# A Helical Minibinder Against a Cyanobacterial DUF393 Protein

Our starting design was a helical minibinder of 94 residues, set against a DUF393 domain-containing protein from Cyanophyceae.

The target sequence: MSYIVIYDGNCNLCVTLVQVLESIDKGELFEYIPMQDLEKLNQFGITAQDCEMGMILIDGNALECRWQGSDAAEEIGRLLPVGVINSLT

The starting binder: GPVDEIEKLLDEFEEIVGGLPAKAIEFIKRLLRIVKENGNPSKKDMVVVIFFLIILIANFIKYLKKNGKADEKVIEKLEEIKKKLKELIKKLED

Folding the sequences together gives this model.
């Protein structure tokens, strides 16, 4: 089970961030769900309004474990393997 | 302003790491230039640039700790930059 990243699909820079993360991660650690996919958000009990406070990260193995905004960004950085980031440099 | 503060913190990070994550730093610099050239940069755009930088710093701290002999003063400086970025996000989101 991986982590879930919920982001604003109508925000160009947000989509850019997800695209970069996806290119680094290659689907191994993160699944990316746009906040506009209301069916998927409902599975996690998340509204589009919850997403206004920033990106949401959810632990797929412990759905009560969630980070938002800067806390989500920080945890994503901790989760990414160093070797994957070095492949971009 | 907030864009200037992001740029200052990015420069501080780059000085510490010496360009080891050069492509990631170049990418963030390119995003920041796009945001700066926008006459009315949105709060959301600025927050996303900060997110990129926080992700990079957190991962670089992981790199330093994983490779042993991480200089305690270097880690402290990186944690301070990360903390300032998180505080800036909170200010922008208010």
């Amino acid at each position: 089970m991986s982590y879930i990243v919920i982001y604003d699909g109508n925000c160009n820079l947000c989509v850019t961030l997800v695209q970069v993360l996806e290119s680094i991660d290659k689907g191994e650690l993160f699944e990316y769900i746009p906040m506009q996919d209301l069916e998927k958000l409902n599975q996690f009990g998340i509204t589009a309004q919850d997403c206004e406070m920033g990106m949401i990260l959810i632990d797929g193995n412990a759905l009560e474990c969630r980070w938002q905004g800067s806390d989500a960004a920080e945890e994503i950085g901790r989760l990414l393997p160093v070797g994957v980031i070095n492949s971009l440099t | 302003g907030p864009v200037d503060e992001i740029e200052k913190l990015l420069d501080e990070f780059e000085e510490i790491v010496g360009g080891l994550p050069a492509k990631a730093i170049e990418f963030i610099k390119r995003l920041l230039r796009i945001v700066k050239e926008n006459g009315n940069p949105s709060k959301k755009d600025m927050v996303v640039v900060i997110f990129f930088l926080i992700i990079l710093i957190a991962n670089f701290i992981k790199y330093l700790k994983k490779n042993g002999k991480a200089d305690e003063k270097v880690i402290e400086k990186l944690e301070e930059i990360k903390k300032k970025l998180k505080e800036l996000i909170k200010k922008l989101e208010d």

The binder's third helix lay across the target, with Val48, Phe51, Phe52 and Ile55 on a largely nonpolar surface. Near one end, binder Lys44 paired with target Asp8; near the other, binder Asn59 and Lys62 hydrogen-bonded to the target's backbone. The fourth helix offered lysines to an acidic patch, and the second touched the target's C-terminal tail.

Nothing here was measured: the structures were predicted, and each effect was judged from a computed assessment of the interface. At each step, a script made substitutions in the reference, the best binder so far. Substituted residues always belonged to the binder, and the partners they touched to the target.

## The charged rim and the central surface

We began with arginine in place of both Lys62 and Lys82. Lys62 had hydrogen-bonded to the backbone of target Arg78 and Leu80, while Lys82 had formed a salt bridge with Glu74, close to Arg78. The pair was predicted to be deleterious. Both arginines kept their predecessors' contacts, so the contacts did not explain the loss.

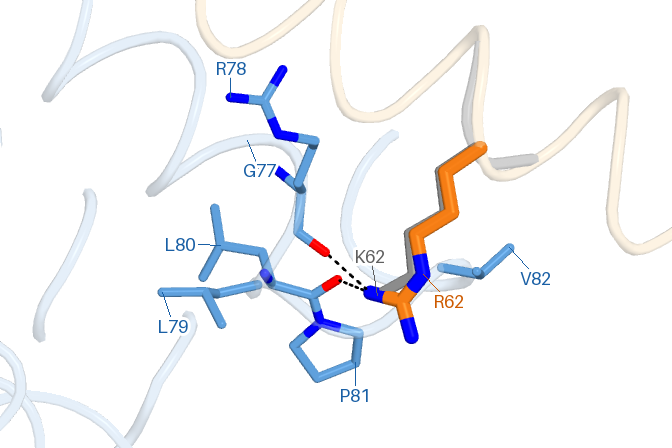
Arginine (orange) in place of binder Lys62 (gray), with target residues including Arg78, Leu80 and Val82 (blue). Each close-up shows one of several predicted models, with close polar atoms joined by dashes; the text goes by what most predictions agree on, which may be fewer bonds.

Next came phenylalanine in place of Lys23, glutamine in place of Phe51 and tryptophan in place of Glu93. Lys23 had rested on the target's tail, Phe51 on Leu17, Met55, Gly69, Ser70 and Ala73, and Glu93 had grazed Met53. The prediction was deleterious. Phe23 kept the tail contacts and Trp93 settled on Met53, but Gln51 lost Leu17 and Ser70. A flexible amide probably covered this surface less well than a ring.

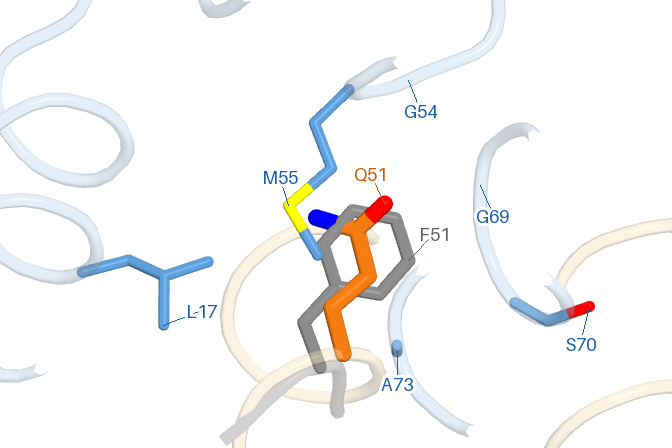
Glutamine in place of binder Phe51, with target Leu17, Met55, Gly69, Ser70 and Ala73.

## Around the target's Asp8 and Leu13

Arginine then went in place of Lys44, which had paired with Asp8 and touched Cys11 and Cys14, and leucine in place of Val48, which had lain against Leu13 and Cys14. This step was predicted to be deleterious. Arg44 kept the salt bridge but left Cys14, while Leu48 kept valine's partners. The extra bulk may have shifted the helix, since binder Phe51 also lost target Ser70.

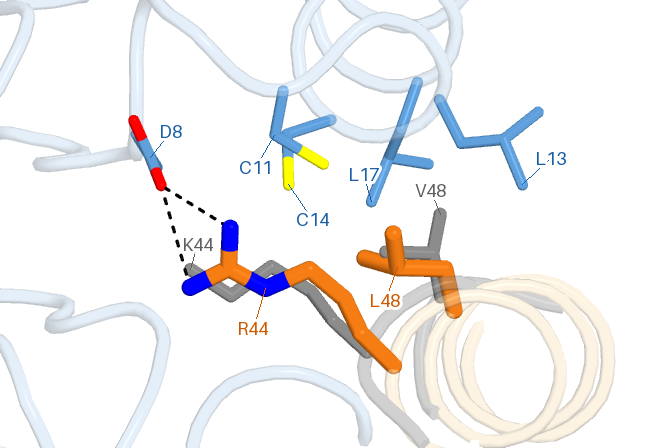
Leucine in place of binder Val48 and arginine in place of Lys44, with target Asp8, Cys11, Leu13 and Cys14.

The same two residues, with the same partners, were changed again: glycine in place of Lys44 and tryptophan in place of Val48. The model called the combination deleterious. Gly44 made no lasting contact, and Trp48 left Leu13 to reach Tyr7, Leu17 and Met55, while binder Phe51 lost target Leu17. The large ring may have crowded its neighbor, though the missing salt bridge could also have mattered.

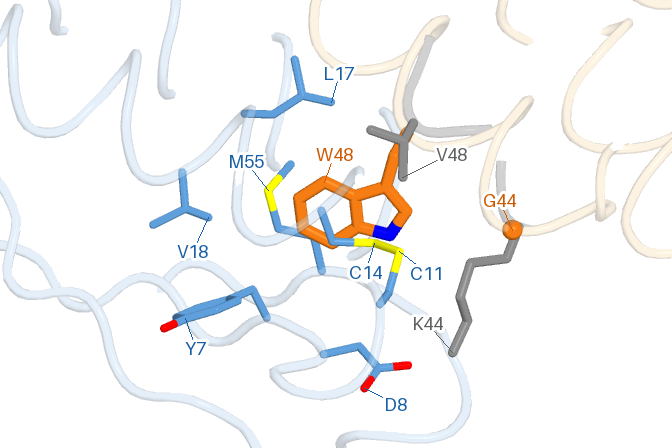
Tryptophan in place of binder Val48 and glycine in place of Lys44, with target Tyr7, Asp8, Cys14, Leu17 and Met55.

The following step put tyrosine in place of both Phe27 and Val35, and isoleucine in place of Asp45. Phe27 had contacted Val20, Asp45 had contacted Leu13, and Val35 had only brushed Leu13. The predicted effect was neutral, so the reference stayed. Tyr27 moved to Leu88, and the other two met Leu13 much as before. Target Ile85 gained new binder partners but lost binder Asn59, so gains and losses may have canceled.

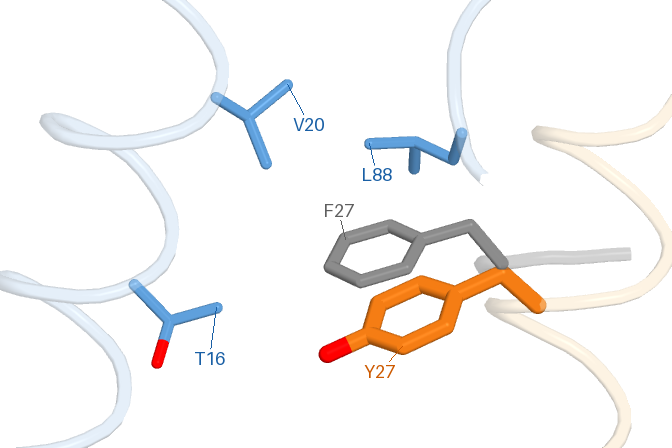
Tyrosine in place of binder Phe27, with target Thr16, Val20 and Leu88.

## Along the third helix and its neighbors

Valine in place of Lys44, the partner of Asp8, came with proline in place of Phe51, the ring spanning Leu17 to Ala73. Together they were predicted to be strongly deleterious. Val44 had no steady partner, and Pro51 only grazed Met55 and Ala73. Beyond those losses, proline lacks the backbone hydrogen that a helix needs and may have distorted this one.

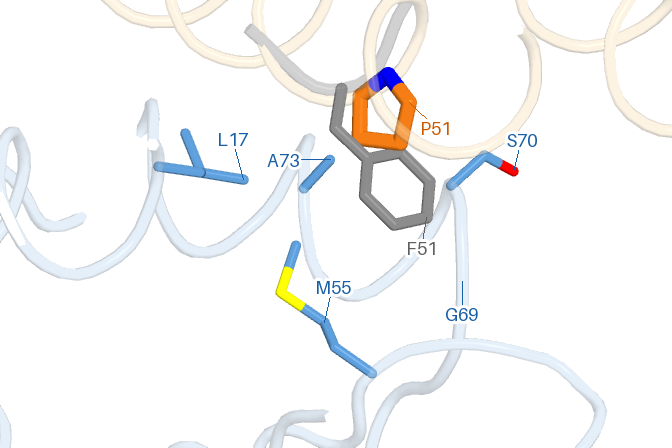
Proline in place of binder Phe51, with target Leu17, Met55, Ser70 and Ala73.

Then we had arginine in place of Lys23, leucine in place of Asp45 and tyrosine in place of Lys86. The first two had touched the tail and Leu13, respectively; Lys86 had formed salt bridges with Asp71 and Glu74. A strongly deleterious effect was predicted. Arg23 shifted to Asn86, and Leu45 stayed on Leu13. Tyr86 hydrogen-bonded to Glu74 and the Ser70 backbone, but an uncharged side chain was probably a poor substitute beside two carboxylates.

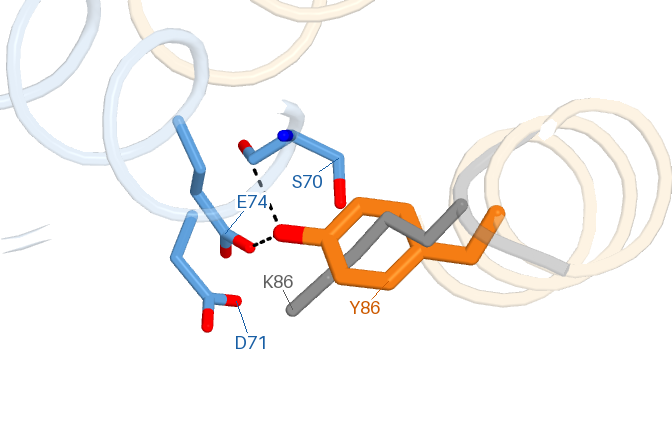
Tyrosine in place of binder Lys86, with target Ser70, Asp71 and Glu74.

Another step combined glutamine in place of Ala24, tryptophan in place of Ile55 and histidine in place of Lys86. Ala24 had had no regular partner, Ile55 had sat on Ala73 and Ile76, and Lys86 had bridged the acidic pair. In the prediction, this was strongly deleterious. Gln24 reached Ile85, Trp55 left Ala73 and extended to Leu17, Leu21 and Leu80, and His86 traded salt bridges for hydrogen bonds. Excess bulk at 55 and lost charge at 86 were both plausible causes.

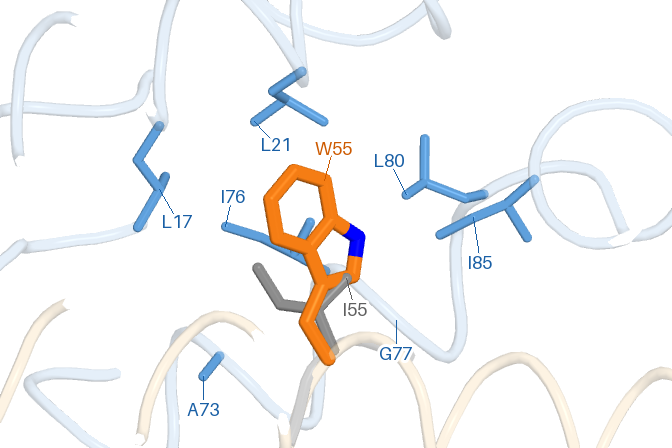
Tryptophan in place of binder Ile55, with target Leu17, Leu21, Ala73, Ile76 and Leu80.

Tryptophan in place of Phe52, valine in place of Ile54 and histidine in place of Lys62 followed. Phe52 had covered Thr16, Leu17 and Val20, Ile54 had touched Ala73 and Glu74, and Lys62 had bonded to the backbone of Arg78 and Leu80. The trio was predicted to be strongly deleterious. Trp52 exchanged Thr16 for Leu21, Val54 kept its partners, and His62 lost the hydrogen bonds. Histidine may have been too short, or tryptophan too large.

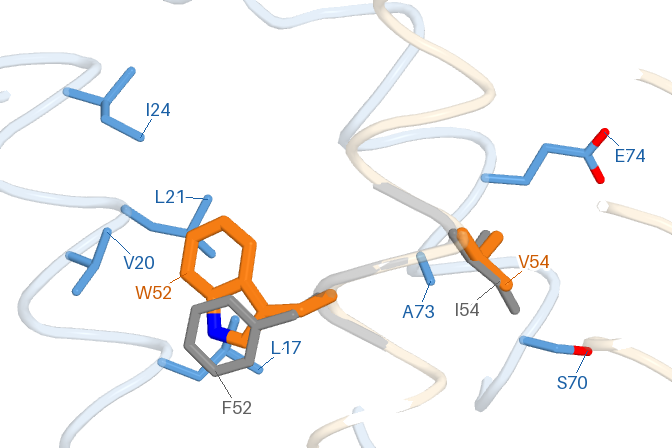
Tryptophan in place of binder Phe52 and valine in place of Ile54, with target Leu17, Val20, Leu21, Ala73 and Glu74.

## Around the target's Gly77

Asparagine in place of Lys44, the residue facing Asp8, was paired with tryptophan in place of Asn59. That asparagine had hydrogen-bonded to the backbone of Gly77 and Leu80 and touched Ile85. The result was predicted to be neutral, leaving the reference unchanged. Asn44 lost the salt bridge, while Trp59 spread over Leu80, Val82, Val84, Ile85 and Leu88. Better nonpolar burial at one end may have offset a loss at the other.

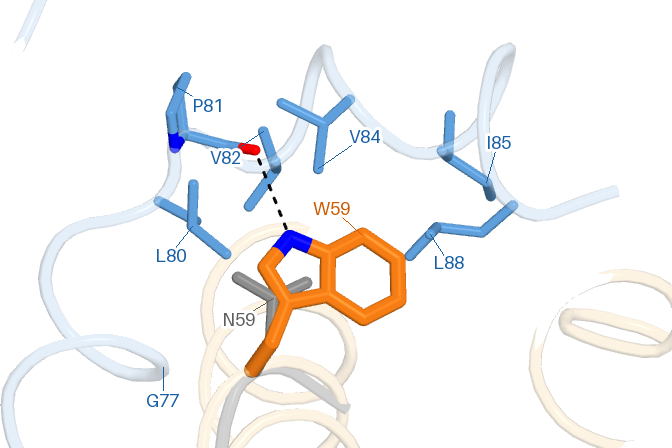
Tryptophan in place of binder Asn59, with target Gly77, Leu80, Val82, Val84, Ile85 and Leu88.

We then saw threonine in place of Ile55, arginine in place of Asn59 and glutamate in place of Tyr63. The originals had contacted, in turn, Ala73 and Ile76, the backbone around Gly77, and Val82. This set was predicted to be deleterious. Each newcomer hydrogen-bonded to target backbone, but binder Lys62 lost its bond to Leu80. Polar groups among these nonpolar residues probably cost more in shedding water than their bonds repaid.

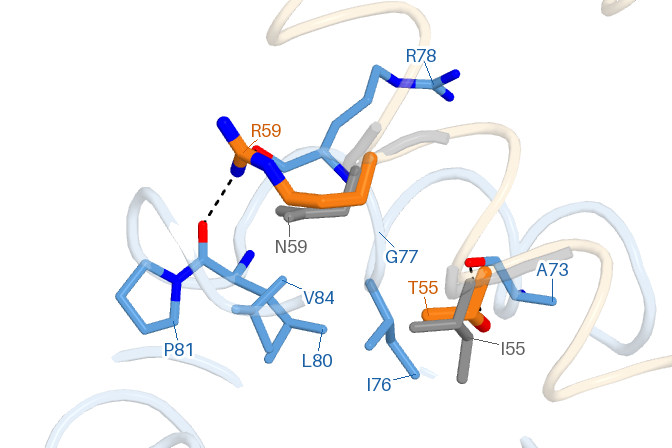
Arginine in place of binder Asn59 and threonine in place of Ile55, with target Ala73, Ile76, Gly77, Arg78 and Leu80.

Valine in place of Leu31, which had scarcely reached Leu13, accompanied tyrosine in place of Ala58, which had faced Glu74 and Gly77. The predicted outcome was deleterious. Val31 made firmer contact with Leu13 and Tyr58 added Arg78, so neither showed an obvious defect. Binder Phe51 changed partners, however, hinting that the helix had been nudged, perhaps by the rigid new ring.

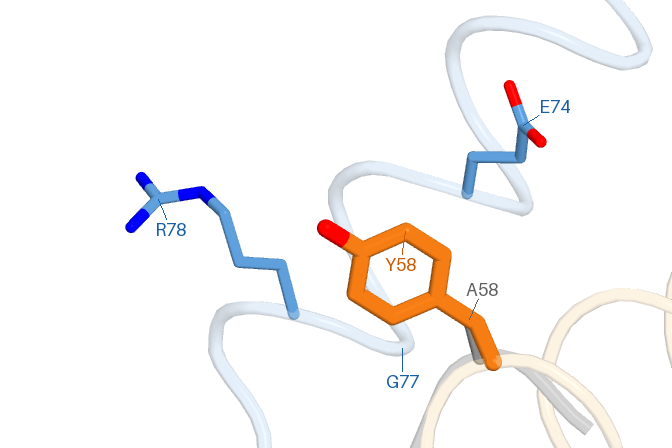
Tyrosine in place of binder Ala58, with target Glu74, Gly77 and Arg78.

## The nonpolar surface around the target's Ile76

Leu31, at the fringe of Leu13, was changed again, with methionine in its place, alongside glutamine in place of Ile55, the partner of Ala73 and Ile76. These substitutions were predicted to be deleterious. Met31 contacted Leu13 and Gln55 kept isoleucine's partners, while binder Phe51 lost target Met55. As with threonine, a polar group likely suited this greasy spot poorly.

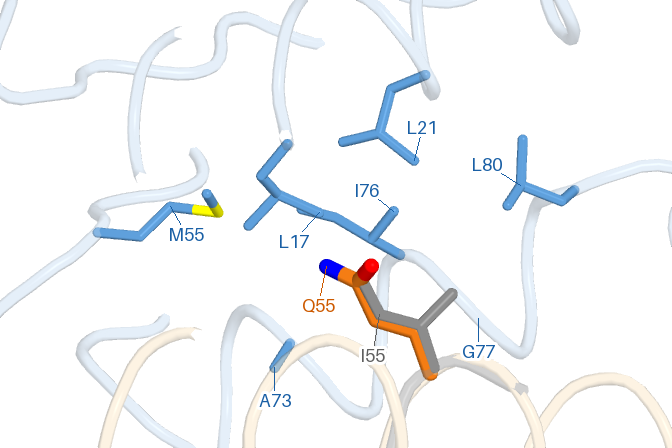
Glutamine in place of binder Ile55, with target Leu17, Ala73 and Ile76.

Isoleucine in place of Phe52 and tyrosine in place of Ile55 altered the residues covering Thr16, Leu17 and Val20, and Ala73 and Ile76, respectively. The prediction here was strongly deleterious. Ile52 retained only Leu17, and Tyr55 abandoned both old partners for Leu17, Leu21, Leu80 and Ile85. Moving the aromatic ring along the helix apparently spoiled the fit, although both sites stayed largely nonpolar.

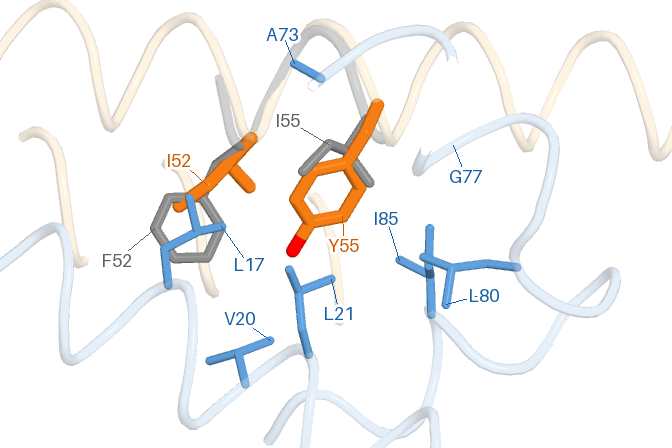
Tyrosine in place of binder Ile55 and isoleucine in place of Phe52, with target Leu17, Val20, Leu21, Ala73 and Leu80.

## The target's tail and the adjoining face

Methionine went in place of Pro21, a loop residue that had just grazed Thr89, and phenylalanine in place of Asn59, the backbone partner of Gly77 and Leu80. This step was predicted to be beneficial and became the reference. Met21 lay against Ile85 and Leu88, and Phe59 covered Gly77, Leu80, Val82, Val84, Ile85 and Leu88. Binder Lys23 and Ala24 also formed backbone hydrogen bonds with target Leu88, as they had with Trp59. Burying this nonpolar patch probably outweighed asparagine's bonds, though neither substitution was tested alone.

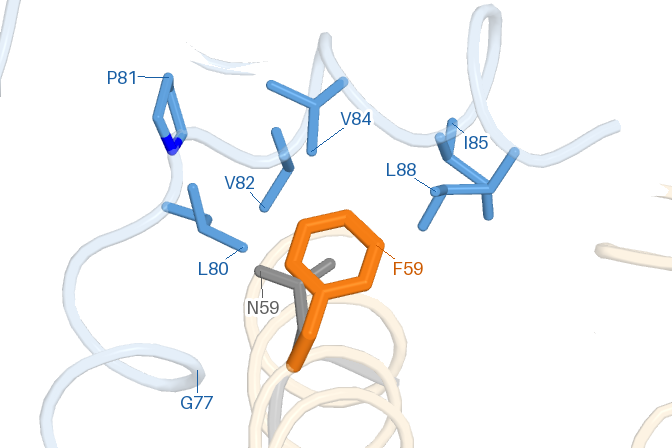
Phenylalanine in place of binder Asn59, with target Gly77, Leu80, Val82, Val84, Ile85 and Leu88.

On that background came tyrosine in place of Phe51, glutamine in place of Ala58 and glutamine in place of Glu93. Phe51 had covered Met55, Gly69, Ser70 and Ala73, Ala58 had faced Glu74 and Gly77, and Glu93 had lacked a steady partner. The combination was predicted to be beneficial, and all three were carried forward. Tyr51 kept the ring's contacts, Gln58 added Arg78, and Gln93 brushed Met53. Tyrosine at 58 had also reached Arg78, so that contact alone was no explanation; a flexible polar chain perhaps suited the charged rim better.

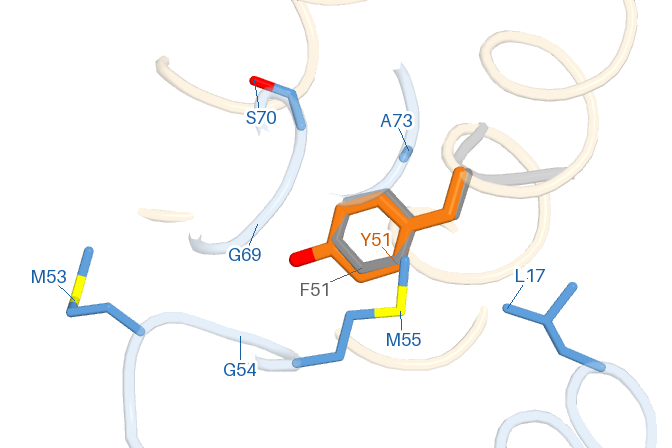
Tyrosine in place of binder Phe51, with target Met55, Gly69, Ser70 and Ala73.

Valine in place of Ile55, serine in place of Phe59 and arginine in place of Lys62 came next. Those residues had held Ala73 and Ile76, the patch from Gly77 to Leu88, and the backbone of Arg78 and Leu80. A deleterious effect was predicted. Val55 and Arg62 preserved their contacts, whereas Ser59 touched only Gly77. Uncovering the nonpolar patch was the likeliest cause.

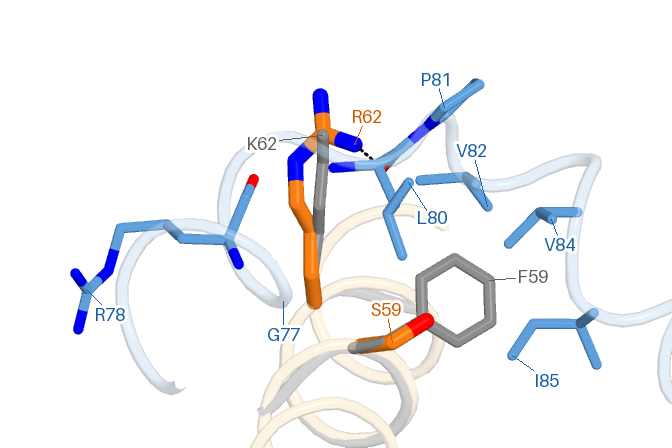
Arginine in place of binder Lys62 and serine in place of Phe59, with target Gly77, Arg78, Leu80, Val82 and Ile85.

Serine in place of Gly1, leucine in place of Ile50 and valine in place of Ile89 involved little of the interface, since only Ile89 had even grazed the target, at Ser70. The step was predicted to be neutral and was not kept. Val89 rested on Ser70 and the others stayed out of contact, consistent with mild changes at the periphery.

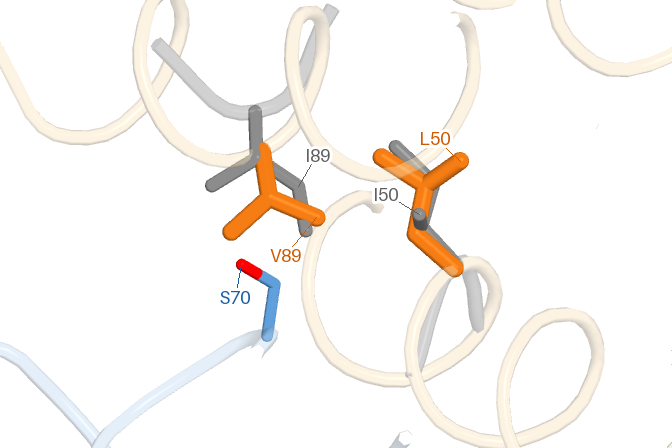
Valine in place of binder Ile89 and leucine in place of Ile50, with target Ser70.

## What the target asked of a binder

The best design carried Met21, Tyr51, Gln58, Phe59 and Gln93. It was predicted to improve on the start, with a confidently modelled interface.

Its sequence: GPVDEIEKLLDEFEEIVGGLMAKAIEFIKRLLRIVKENGNPSKKDMVVVIYFLIILIQFFIKYLKKNGKADEKVIEKLEEIKKKLKELIKKLQD

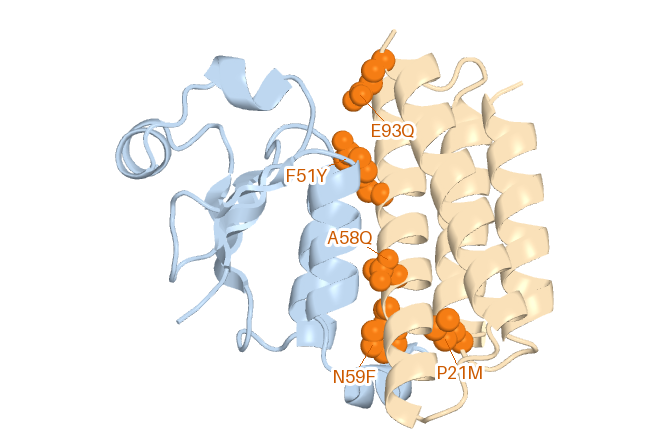
The final complex, with the target pale blue, the binder pale orange and side chains that differ from the start as orange spheres.

Because substitutions came in groups, every single-position preference remained an inference. The predictions favored a nonpolar face on the binder's third helix, with carefully matched sizes: valine at 48 against target Leu13 and Cys14, tyrosine or phenylalanine at 51 over Met55 and Ala73, phenylalanine at 52 on Leu17 and Val20, and isoleucine at 55 on Ala73 and Ile76. They also favored an aromatic ring at binder position 59, filling the target patch from Leu80 to Leu88, with methionine at 21 beside it.

Around that core, they favored binder lysines at 44 for target Asp8, at 62 for the backbone of Arg78 and Leu80, and at 82 and 86 for the acidic patch, with glutamine accommodated at 58. They argued against proline or glutamine at 51, aromatic or polar residues at 55, a small side chain replacing the ring at 59, and loss of the charge at 86. Extra contacts alone were a poor guide: larger side chains often reached more of the target in designs predicted to be worse.